The target is a ketosteroid isomerase-like protein from Propionibacteriaceae.

Target sequence: MSDAEDVLAAARRRAEALSTGDADGLRASMHEECRWTSFAGLVLDRDDYIRRNTTTVGWAAQEIVQPLIRVIGDCAVLTGTVIDIVAGAGGEPEEFRLLITMTWIRDSGRWRLLAGHAGPRLRAAAED

Starting nanobody binder, numbered sequentially along the chain: EVQLVESGGGLVQAGGSLRLSCVASGIGANLYFMAWYRQPPGNERDWVATILGDNTYYADSVKGRFTVSRDNAKNTLYLQMNSLEPEDTATYYCWDVLNKIWGQGTLVTVSS

This is the structural model for those sequences.
Amino acid sequence: MSDAEDVLAAARRRAEALSTGDADGLRASMHEECRWTSFAGLVLDRDDYIRRNTTTVGWAAQEIVQPLIRVIGDCAVLTGTVIDIVAGAGGEPEEFRLLITMTWIRDSGRWRLLAGHAGPRLRAAAED
Amino acid sequence: EVQLVESGGGLVQAGGSLRLSCVASGIGANLYFMAWYRQPPGNERDWVATILGDNTYYADSVKGRFTVSRDNAKNTLYLQMNSLEPEDTATYYCWDVLNKIWGQGTLVTVSS
């Protein structure tokens, strides 16, 4: 497995943990110094990120689409689009596209998320 | 592939009750994130209810009258409809949100 494939696998394990509300899985995927900037402009540390994303109405799915991964030594940057599938305001199902940048670091033989930035939620284009 | 089959529709008098069923089958089928929609005659499809994990949500027009639930052992989603009104007349569809699959629909007609 290449380093880029390992980073993508780690990113997808994080997305799965988010989708299932798996707080332990999220914690395992995130470096203790992690900072996440949400689509709403909130800057969260690891504990705040996990709390907000596991105690609020759960994520149904986050799909990573066409990621571009650059690996330099023990640092990796993943850029791409995520598709978030959620219960929207009021409860009707909604789908959002977000541009993301994630920085991953190899720590003790594991890739862990060190920083992430989600752009604002974009509505899926009406393609019909 | 996932398939959804609705049943339980029919003719009912205003004030009556009906329970709709939606049976999910196929590889990848599960009932984690499901919704009910309805399409009144000559109108667009409107959202009715959502179940996401242990949380349920309802459109204002049905809140307090309709209840969505699931039975994972039977792979079946339910919509209990009470205190039915003529404006509830529609074809009811279940929607698997993650797999993006609609059922075929079941017609509910509420007569005055």
């Amino acid at each position: 497995m290449s380093d880029a494939e390992d980073v993508l696998a780690a990113a997808r394990r994080r997305a799965e943990a988010l989708s299932t509300g798996d707080a332990d899985g999220l914690r395992a995927s995130m470096h203790e110094e992690c900072r996440w900037t949400s689509f709403a402009g909130l800057v969260l540390d690891r504990d705040d990120y996990i709390r907000r994303n596991t105690t609020t109405v759960g994520w149904a799915a986050q799909e990573i689409v066409q990621p571009l991964i650059r690996v330099i030594g023990d640092c990796a940057v993943l850029t791409g689009t995520v598709i978030d599938i959620v219960a929207g305001a009021g409860g009707e199902p909604e789908e959002f596209r977000l541009l993301i940048t994630m920085t991953w670091i190899r720590d003790s033989g594991r890739w862990r998320l060190l920083a992430g930035h989600a752009g604002p939620r974009l509505r899926a284009a009406a393609e019909d | 592939e996932v398939q959804l089959v609705e049943s339980g529709g029919g003719l009912v008098q205003a004030g009556g009750s009906l329970r709709l069923s939606c049976v999910a089958s196929g590889i990848g089928a599960n009932l984690y994130f499901m919704a009910w929609y309805r399409q009144p005659p000559g109108n667009e499809r409107d959202w009715v209810a959502t179940i996401l994990g242990d949380n349920t949500y309802y459109a204002d027009s049905v809140k307090g009258r309709f209840t969505v639930s699931r039975d994972n052992a039977k792979n079946t989603l339910y919509l209990q409809m009470n205190s039915l009104e003529p404006e509830d007349t529609a074809t009811y569809y279940c929607w698997d949100v993650l797999n993006k699959i609609w059922g075929q629909g079941t017609l509910v007609t509420v007569s005055s």

Every structure described here is a model, and every effect on binding comes from a calculation rather than an experiment.

Q: What happens with tryptophan in place of Val97, in the binder's CDR3?

A: Predicted binding is far weaker. Val97 rests against the target's Pro93, whereas the mutant cannot be placed on the target with confidence. The large indole ring probably needs more room than this spot offers. The starting design remains the baseline.

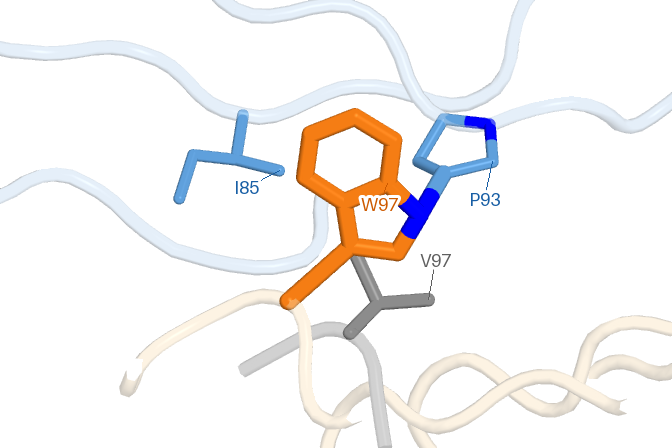
Tryptophan in place of Val97 near the target's Ile85 and Pro93, with the old side chain gray, the new one orange and target residues blue. The close-ups each come from a single predicted structure, whose polar contacts are dashed; the text follows the consensus of the predictions, so the two can differ.

Q: How does the binder fare with threonine in place of Phe33 in CDR1 and arginine in place of Leu98 in CDR3?

A: The pair comes out ahead in the prediction and becomes the baseline. Phe33 lay across the target's Ala60, Ile85, Val86, Ala87 and Pro93, of which threonine keeps only Ala60. Arg98 trades leucine's nonpolar contacts with Ala60 and Ile85 for a salt bridge to the target's Glu16 and contact with Ala61. Elsewhere, the binder's Tyr32 now touches the target's Thr20 and hydrogen-bonds to its backbone, while the binder's Ala35 loses Pro93. The new charge pair is a plausible source of the gain, but this mutant cannot separate the two substitutions.

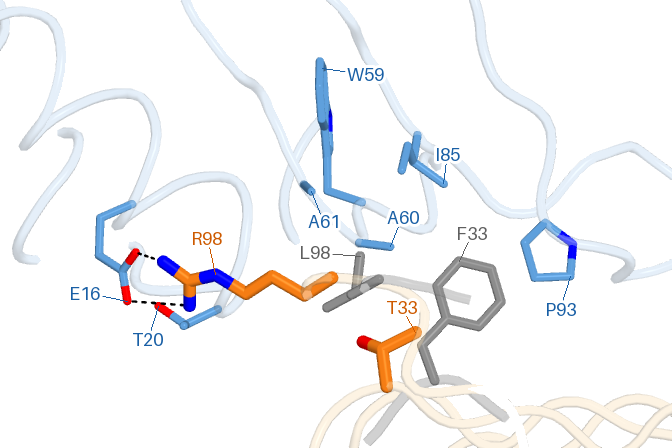
Threonine in place of Phe33 and arginine in place of Leu98, with target residues including Glu16, Ala60, Ala61 and Ile85.

Q: What about phenylalanine in place of Leu52, in the binder's CDR2?

A: Predicted affinity is essentially unchanged, so leucine stays. Both side chains lie against the target's Gly58 and Trp59, suggesting that either hydrophobic shape can cover this stretch of loop. A new hydrogen bond from the binder's Thr33 to the backbone of Trp59 brings no evident benefit.

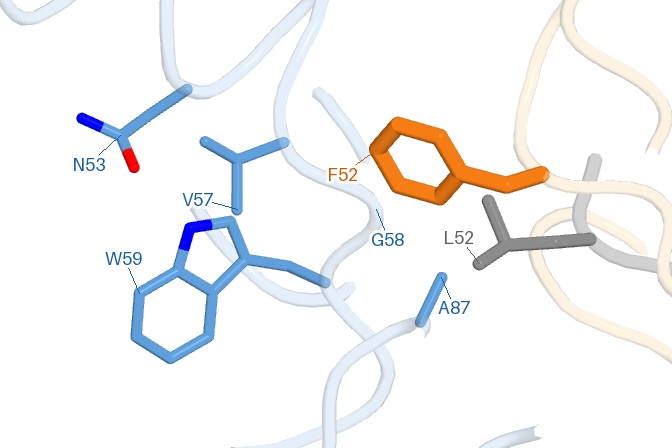
Phenylalanine in place of Leu52, beside the target's Gly58, Trp59 and Ala87.

Q: What does lysine in place of Tyr32 do in the binder's CDR1?

A: Predicted affinity rises, and Lys32 joins the baseline. Tyrosine touched the target's Thr20 and hydrogen-bonded to its backbone, yet lysine makes no lasting contact with the target. The only contact gained is between the binder's Leu52 and the target's Ala87, which hardly explains the result. A positive charge may suit this acidic target from a distance, or losing the ring may let the loops settle differently.

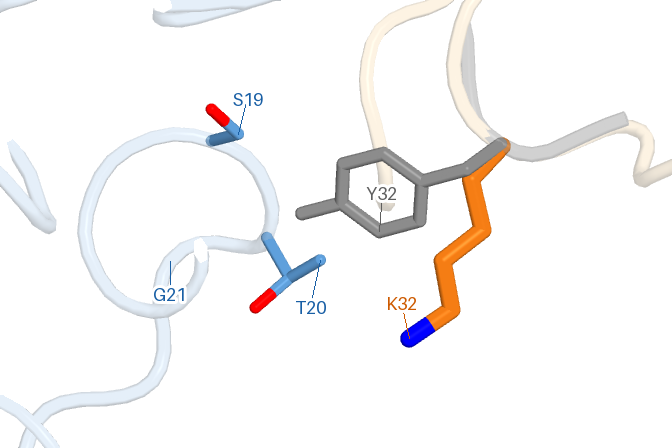
Lysine in place of Tyr32, near the target's Ser19, Thr20 and Gly21.

Q: What is the effect of phenylalanine in place of Tyr57, in the binder's CDR2?

A: The substitution is computed to be unfavorable, and tyrosine is kept. The ring still meets the target's Ala87 and Gly91, but the binder's Leu52 loses its contact with Ala87. The missing hydroxyl had no hydrogen bond to the target, so any contribution it makes is probably indirect, perhaps in positioning CDR2.

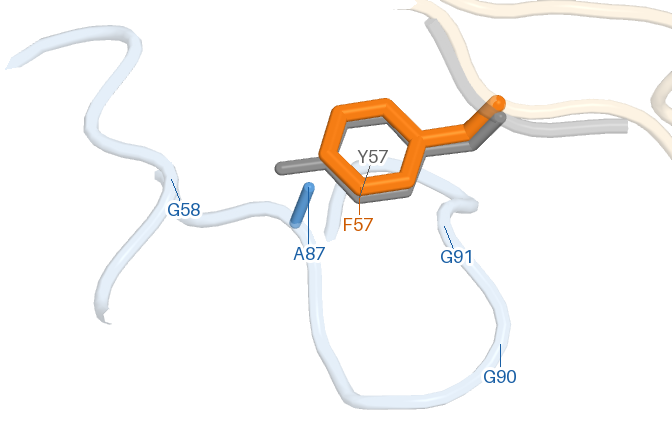
Phenylalanine in place of Tyr57, with the target's Ala87, Gly90 and Gly91.

Q: And lysine in place of Thr50, also in CDR2?

A: This mutant falls far behind in the prediction and is set aside. The binder's Thr50 hydrogen-bonds to the backbone of the target's Gly91 and sits against Pro93. With lysine, no reliable complex emerges. A long, charged side chain is likely hard to accommodate where a short one approaches the target's backbone so closely.

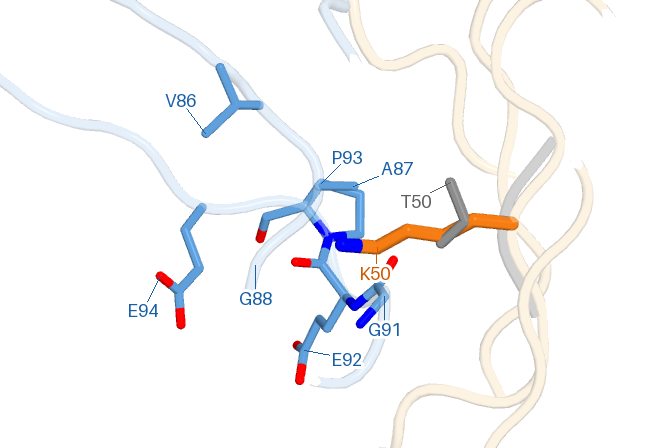
Lysine in place of Thr50, laid onto the baseline's pose near the target's Gly91, Glu92 and Pro93.

Q: How does valine in place of the binder's Leu52 compare?

A: Predicted affinity falls sharply, so the baseline stands. Leucine in this baseline spans the target's Gly58, Ala60 and Ala87, while valine only grazes Ser19, Trp59 and Ala60. Valine is hydrophobic too, but it is shorter and branches next to the backbone, so it seems to lack the reach that leucine and phenylalanine have.

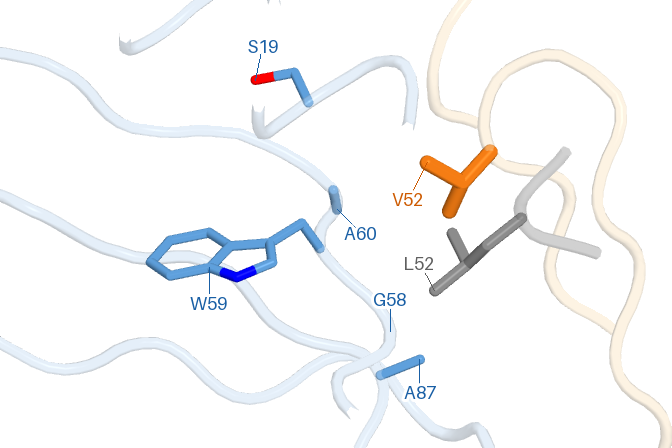
Valine in place of Leu52, with the target's Ser19, Gly58, Trp59, Ala60 and Ala87.

Q: What if the binder has methionine in place of Leu52?

A: Predicted binding is about level with the baseline, which keeps leucine. Methionine preserves the contacts with the target's Gly58, Ala60 and Ala87 and extends to Val86 and Pro93, while the binder's Val97 loses contact with the target's Ile85. This fits a need for a nonpolar side chain of sufficient length, beyond which extra reach adds little.

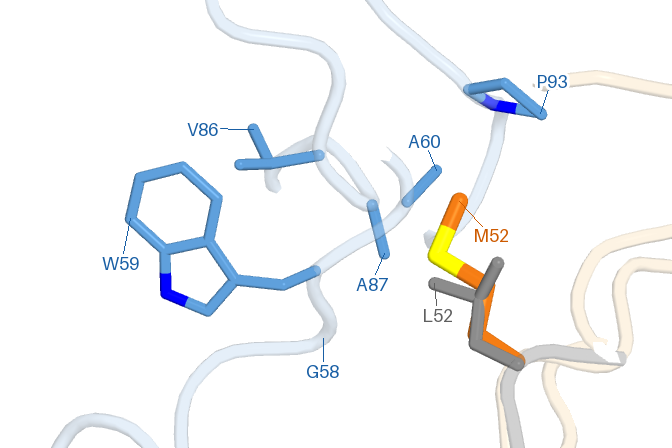
Methionine in place of Leu52, among the target's Gly58, Ala60, Val86, Ala87 and Pro93.

Q: What comes of lysine in place of Arg98, in the binder's CDR3?

A: The prediction shows no appreciable change, and arginine stays. Lysine forms the same salt bridge with the target's Glu16 and the same contact with Ala61. What seems to matter is a positive charge on a long side chain, which either residue supplies.

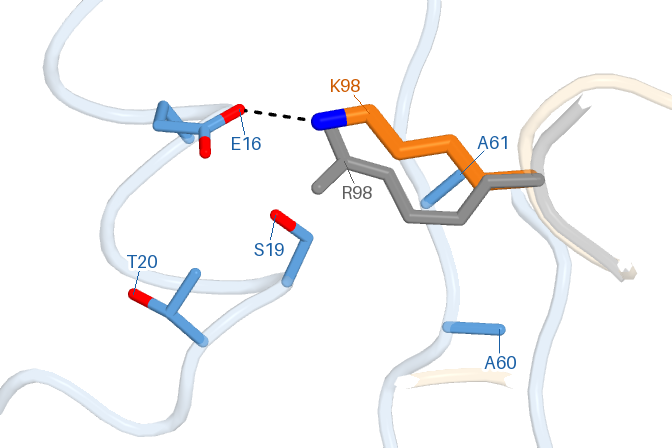
Lysine in place of Arg98, with the target's Glu16, Ala60 and Ala61.

Q: And tyrosine in place of Arg98?

A: Predicted binding is weaker, so the baseline again keeps arginine. Tyrosine still touches the target's Ala61, but being neutral it cannot form the salt bridge with Glu16. Set beside the lysine mutant, this points to the charge pair as the valuable part of the binder's position 98.

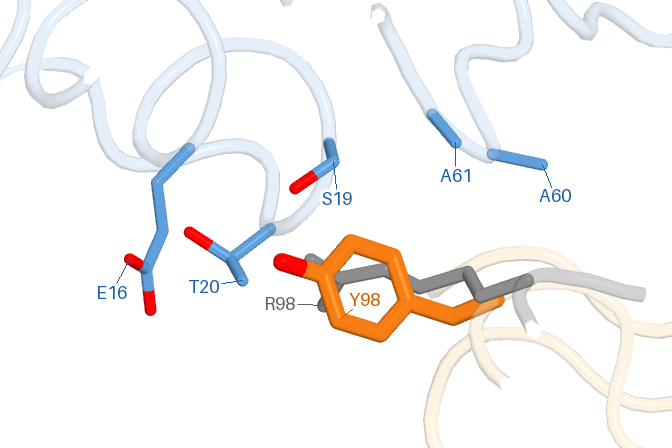
Tyrosine in place of Arg98, with the target's Glu16, Ala60 and Ala61.

Q: What follows from valine in place of Ala35, in the binder's CDR1?

A: The substitution is computed to be strongly unfavorable and is not kept. Alanine only brushes the target's Pro93, and valine makes fuller contact with it, while the binder's Lys32 picks up the target's Thr20. However, the binder's Tyr37, Thr50 and Leu52 lose their packing against the target's Glu92, Pro93 and Ala87, respectively. The added bulk may act as a wedge, improving its own contact while holding its neighbors away.

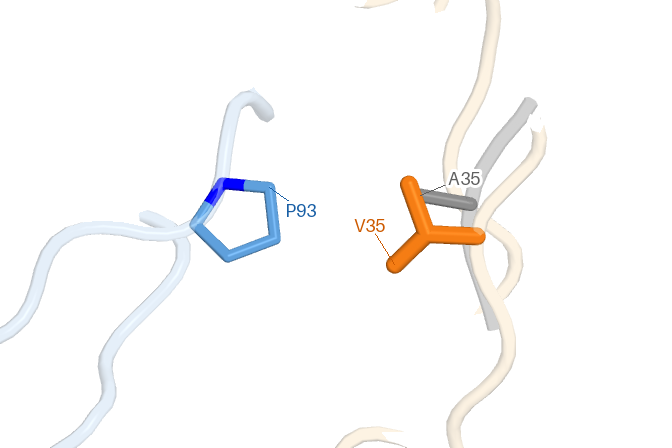
Valine in place of Ala35, next to the target's Pro93.

Q: How does CDR2 respond to serine in place of Thr50 together with phenylalanine in place of Tyr57?

A: The double mutant comes out behind in the prediction, and neither substitution is carried forward. Serine stays against the target's Pro93 but, despite having a hydroxyl, loses the hydrogen bond to the Gly91 backbone. Phe57 keeps the contacts with Ala87 and Gly91, and the binder's Trp47 gains Pro93. Threonine's methyl group may help aim its hydroxyl, but Phe57 was already unfavorable alone, so serine's share of the loss is unclear.

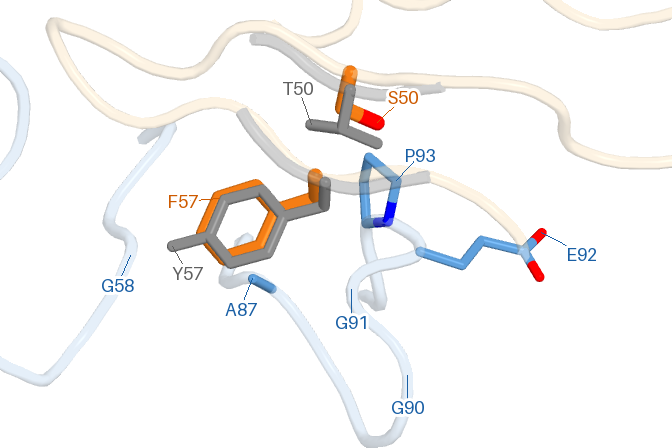
Serine in place of Thr50 and phenylalanine in place of Tyr57, with the target's Ala87, Gly91 and Pro93.

Q: What happens with methionine in place of Thr33, in the binder's CDR1?

A: Predicted affinity drops steeply, and the baseline is unchanged. Methionine touches the target's Ala60 just as threonine does, and no other contact shifts, so the contacts do not account for the loss. One possibility is that its flexible chain is costly to hold still and gains nothing in return.

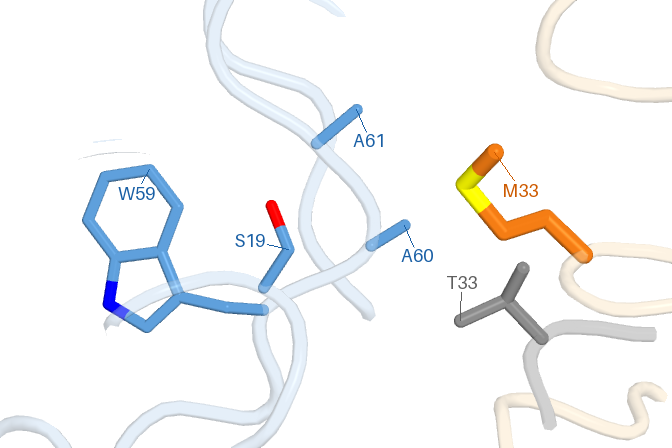
Methionine in place of Thr33, near the target's Trp59, Ala60 and Ala61.

Q: What about methionine in place of Val97, in the binder's CDR3?

A: Predicted binding is much weaker, and valine stays. Both residues touch the target's Ala60, Ile85 and Pro93, so the differences lie elsewhere. The binder's Tyr37 loses its hydrogen bond and packing with the target's Glu92, and its Trp47 loses Gly90. New contacts from the binder's Trp47 to Pro93, Tyr57 to Gly90 and Lys100 to Ile85 do not compensate. As with tryptophan, a larger residue here appears to disturb how the binder sits.

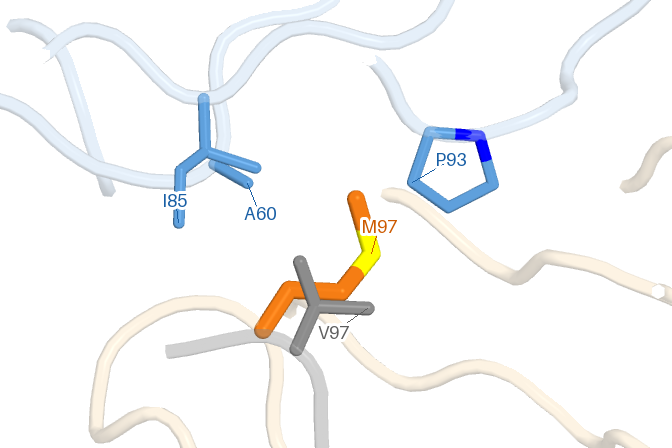
Methionine in place of Val97, with the target's Ala60, Ile85 and Pro93.

Q: How does the binder do with glycine in place of Thr33 and leucine in place of Tyr57?

A: Predicted affinity falls, and the pair is set aside. Glycine, with no side chain, gives up the contact with the target's Ala60, and leucine keeps Gly91 but loses Ala87. The binder's Ala35 gains contact with the target's Pro93. Both substitutions remove surface that met the target, so either or both could be responsible.

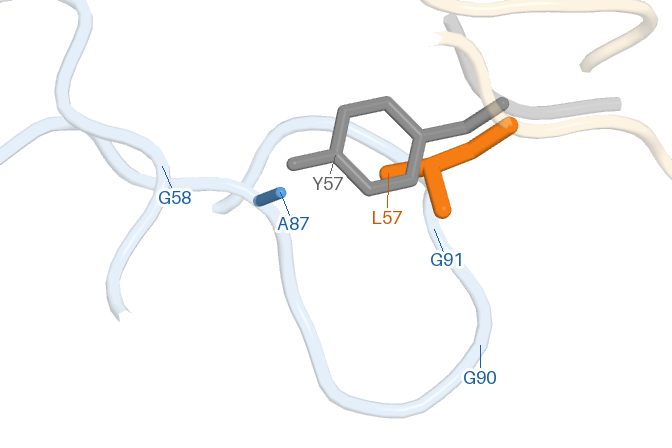
Leucine in place of Tyr57, with the target's Ala87, Gly90 and Gly91.

Q: What results from phenylalanine in place of Thr33 and leucine in place of Arg98, the binder's original residues at both positions?

A: The mutant lands far behind the baseline in the prediction and is not kept. Phe33 spreads from the target's Ala60 onto Ile85, Val86, Ala87 and Pro93, and the binder's Ala35 also meets Pro93. Leu98 lies against Ala60 and Ile85, giving up Ala61 and the Glu16 salt bridge. The broader nonpolar contact apparently cannot replace the charge pair, although this mutant alone does not assign the loss to either substitution.

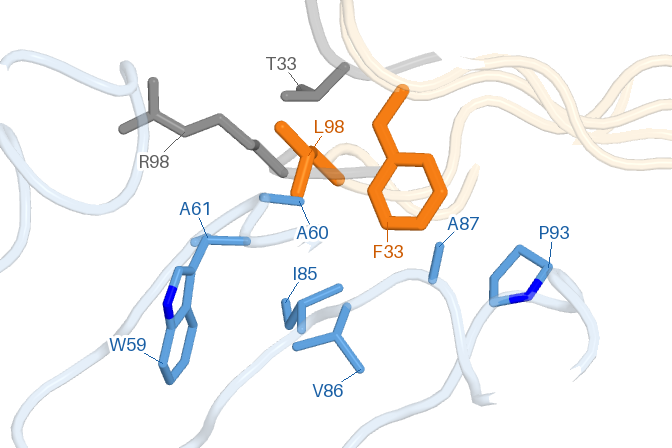
Phenylalanine in place of Thr33 and leucine in place of Arg98, with target residues including Ala60, Ala61, Ile85 and Pro93.

Q: What is the effect of arginine in place of Tyr58 in CDR2, along with leucine in place of Lys100 in CDR3?

A: The combination is computed to be very unfavorable, so the baseline holds. The binder's Tyr58 only skims the target's Gly90, while its Lys100 forms a salt bridge with the target's Glu95. The mutant has no dependable modelled position on the target. Leucine cannot keep that salt bridge, which is a likely cost, but Arg58 may also contribute.

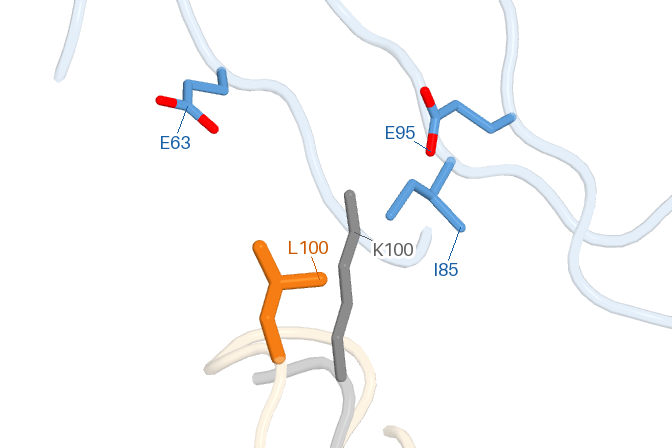
Leucine in place of Lys100, near the target's Glu63, Ile85 and Glu95.

Q: What does phenylalanine in place of the binder's Thr33 do on its own?

A: Predicted binding is stronger, and this mutant becomes the baseline. With Arg98 present, the ring touches only the target's Ala60, as threonine did, and the binder's Ala35 gains contact with Pro93. A rigid ring may fill this space better than threonine or flexible methionine, though the contacts alone say little.

This also clarifies the two mutants that changed positions 33 and 98 together. Since phenylalanine is favorable here, the large loss when it came with Leu98 points to the removal of arginine. The early gain likewise probably came from Arg98, despite Thr33.

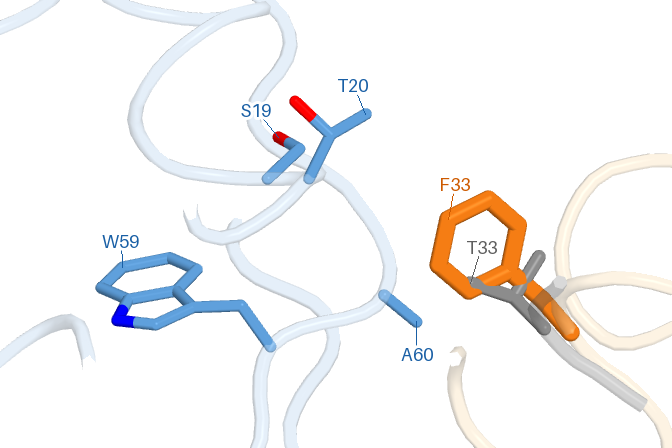
Phenylalanine in place of Thr33, with the target's Ser19, Thr20, Trp59 and Ala60.

Q: And arginine in place of Leu52, in the binder's CDR2?

A: Predicted affinity falls a long way, and leucine stays. Leucine now covers the target's Gly58, Trp59, Ala60 and Ala87, of which arginine keeps only Gly58. The binder's Phe33 picks up Trp59 and Ala87, and its Lys100 picks up Ile85, but its Tyr37, Trp47 and Thr50 lose their packing against the target's Glu92, Gly90 and Pro93, respectively. Arginine has the length, but its charge finds no partner and probably suits this nonpolar patch poorly.

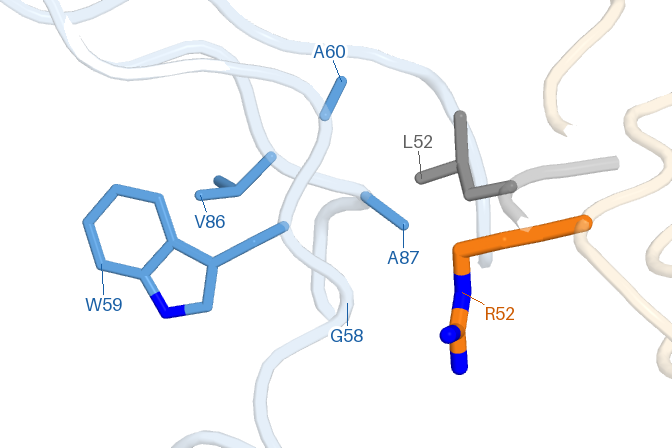
Arginine in place of Leu52, with the target's Gly58, Trp59, Ala60 and Ala87.

Q: Which design is best overall?

A: It is the baseline with Phe33 restored, whose predicted binding is far stronger than that of the starting design. It differs from the start only by lysine in place of Tyr32 and arginine in place of Leu98. Its interface is modelled with confidence, and Arg98 also hydrogen-bonds to the backbone of the target's Ala60.

Final sequence: EVQLVESGGGLVQAGGSLRLSCVASGIGANLKFMAWYRQPPGNERDWVATILGDNTYYADSVKGRFTVSRDNAKNTLYLQMNSLEPEDTATYYCWDVRNKIWGQGTLVTVSS

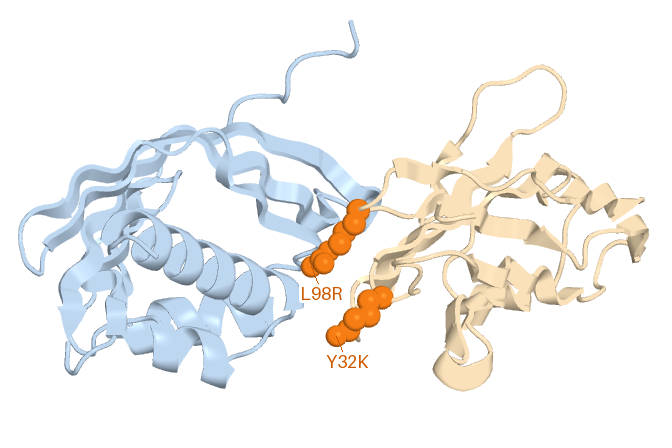
The whole final complex, with the target pale blue, the binder pale orange and the side chains that differ from the start as orange spheres.

Q: What does this target want from a binder?

A: The predictions favor a close-fitting, largely nonpolar center flanked by positive charges. The binder's position 98 needs arginine or lysine to pair with the target's Glu16. Keeping Lys100 opposite Glu95 looks prudent, though it was never changed alone, and lysine is preferred to tyrosine at 32 even without a steady contact.

In the center, the predictions favor phenylalanine at the binder's position 33, against the target's Ala60, and leucine at 52, against Gly58 to Ala60 and Ala87, with methionine or phenylalanine comparable there. The binder's Ala35 and Val97 do best left compact beside the target's Pro93. Along the target's Ala87 to Pro93 stretch, the favored binder keeps Tyr57, Thr50 with its hydrogen bond to the Gly91 backbone, and the framework residues Tyr37 and Trp47, which were not varied.

The things to avoid are extra bulk at 35 or 97, lysine at 50, a short or charged side chain at 52, methionine at 33, loss of the hydroxyl at 57 and a neutral residue at 98. In these models, a substitution that adds contacts of its own can still be unfavorable if its neighbors lose theirs.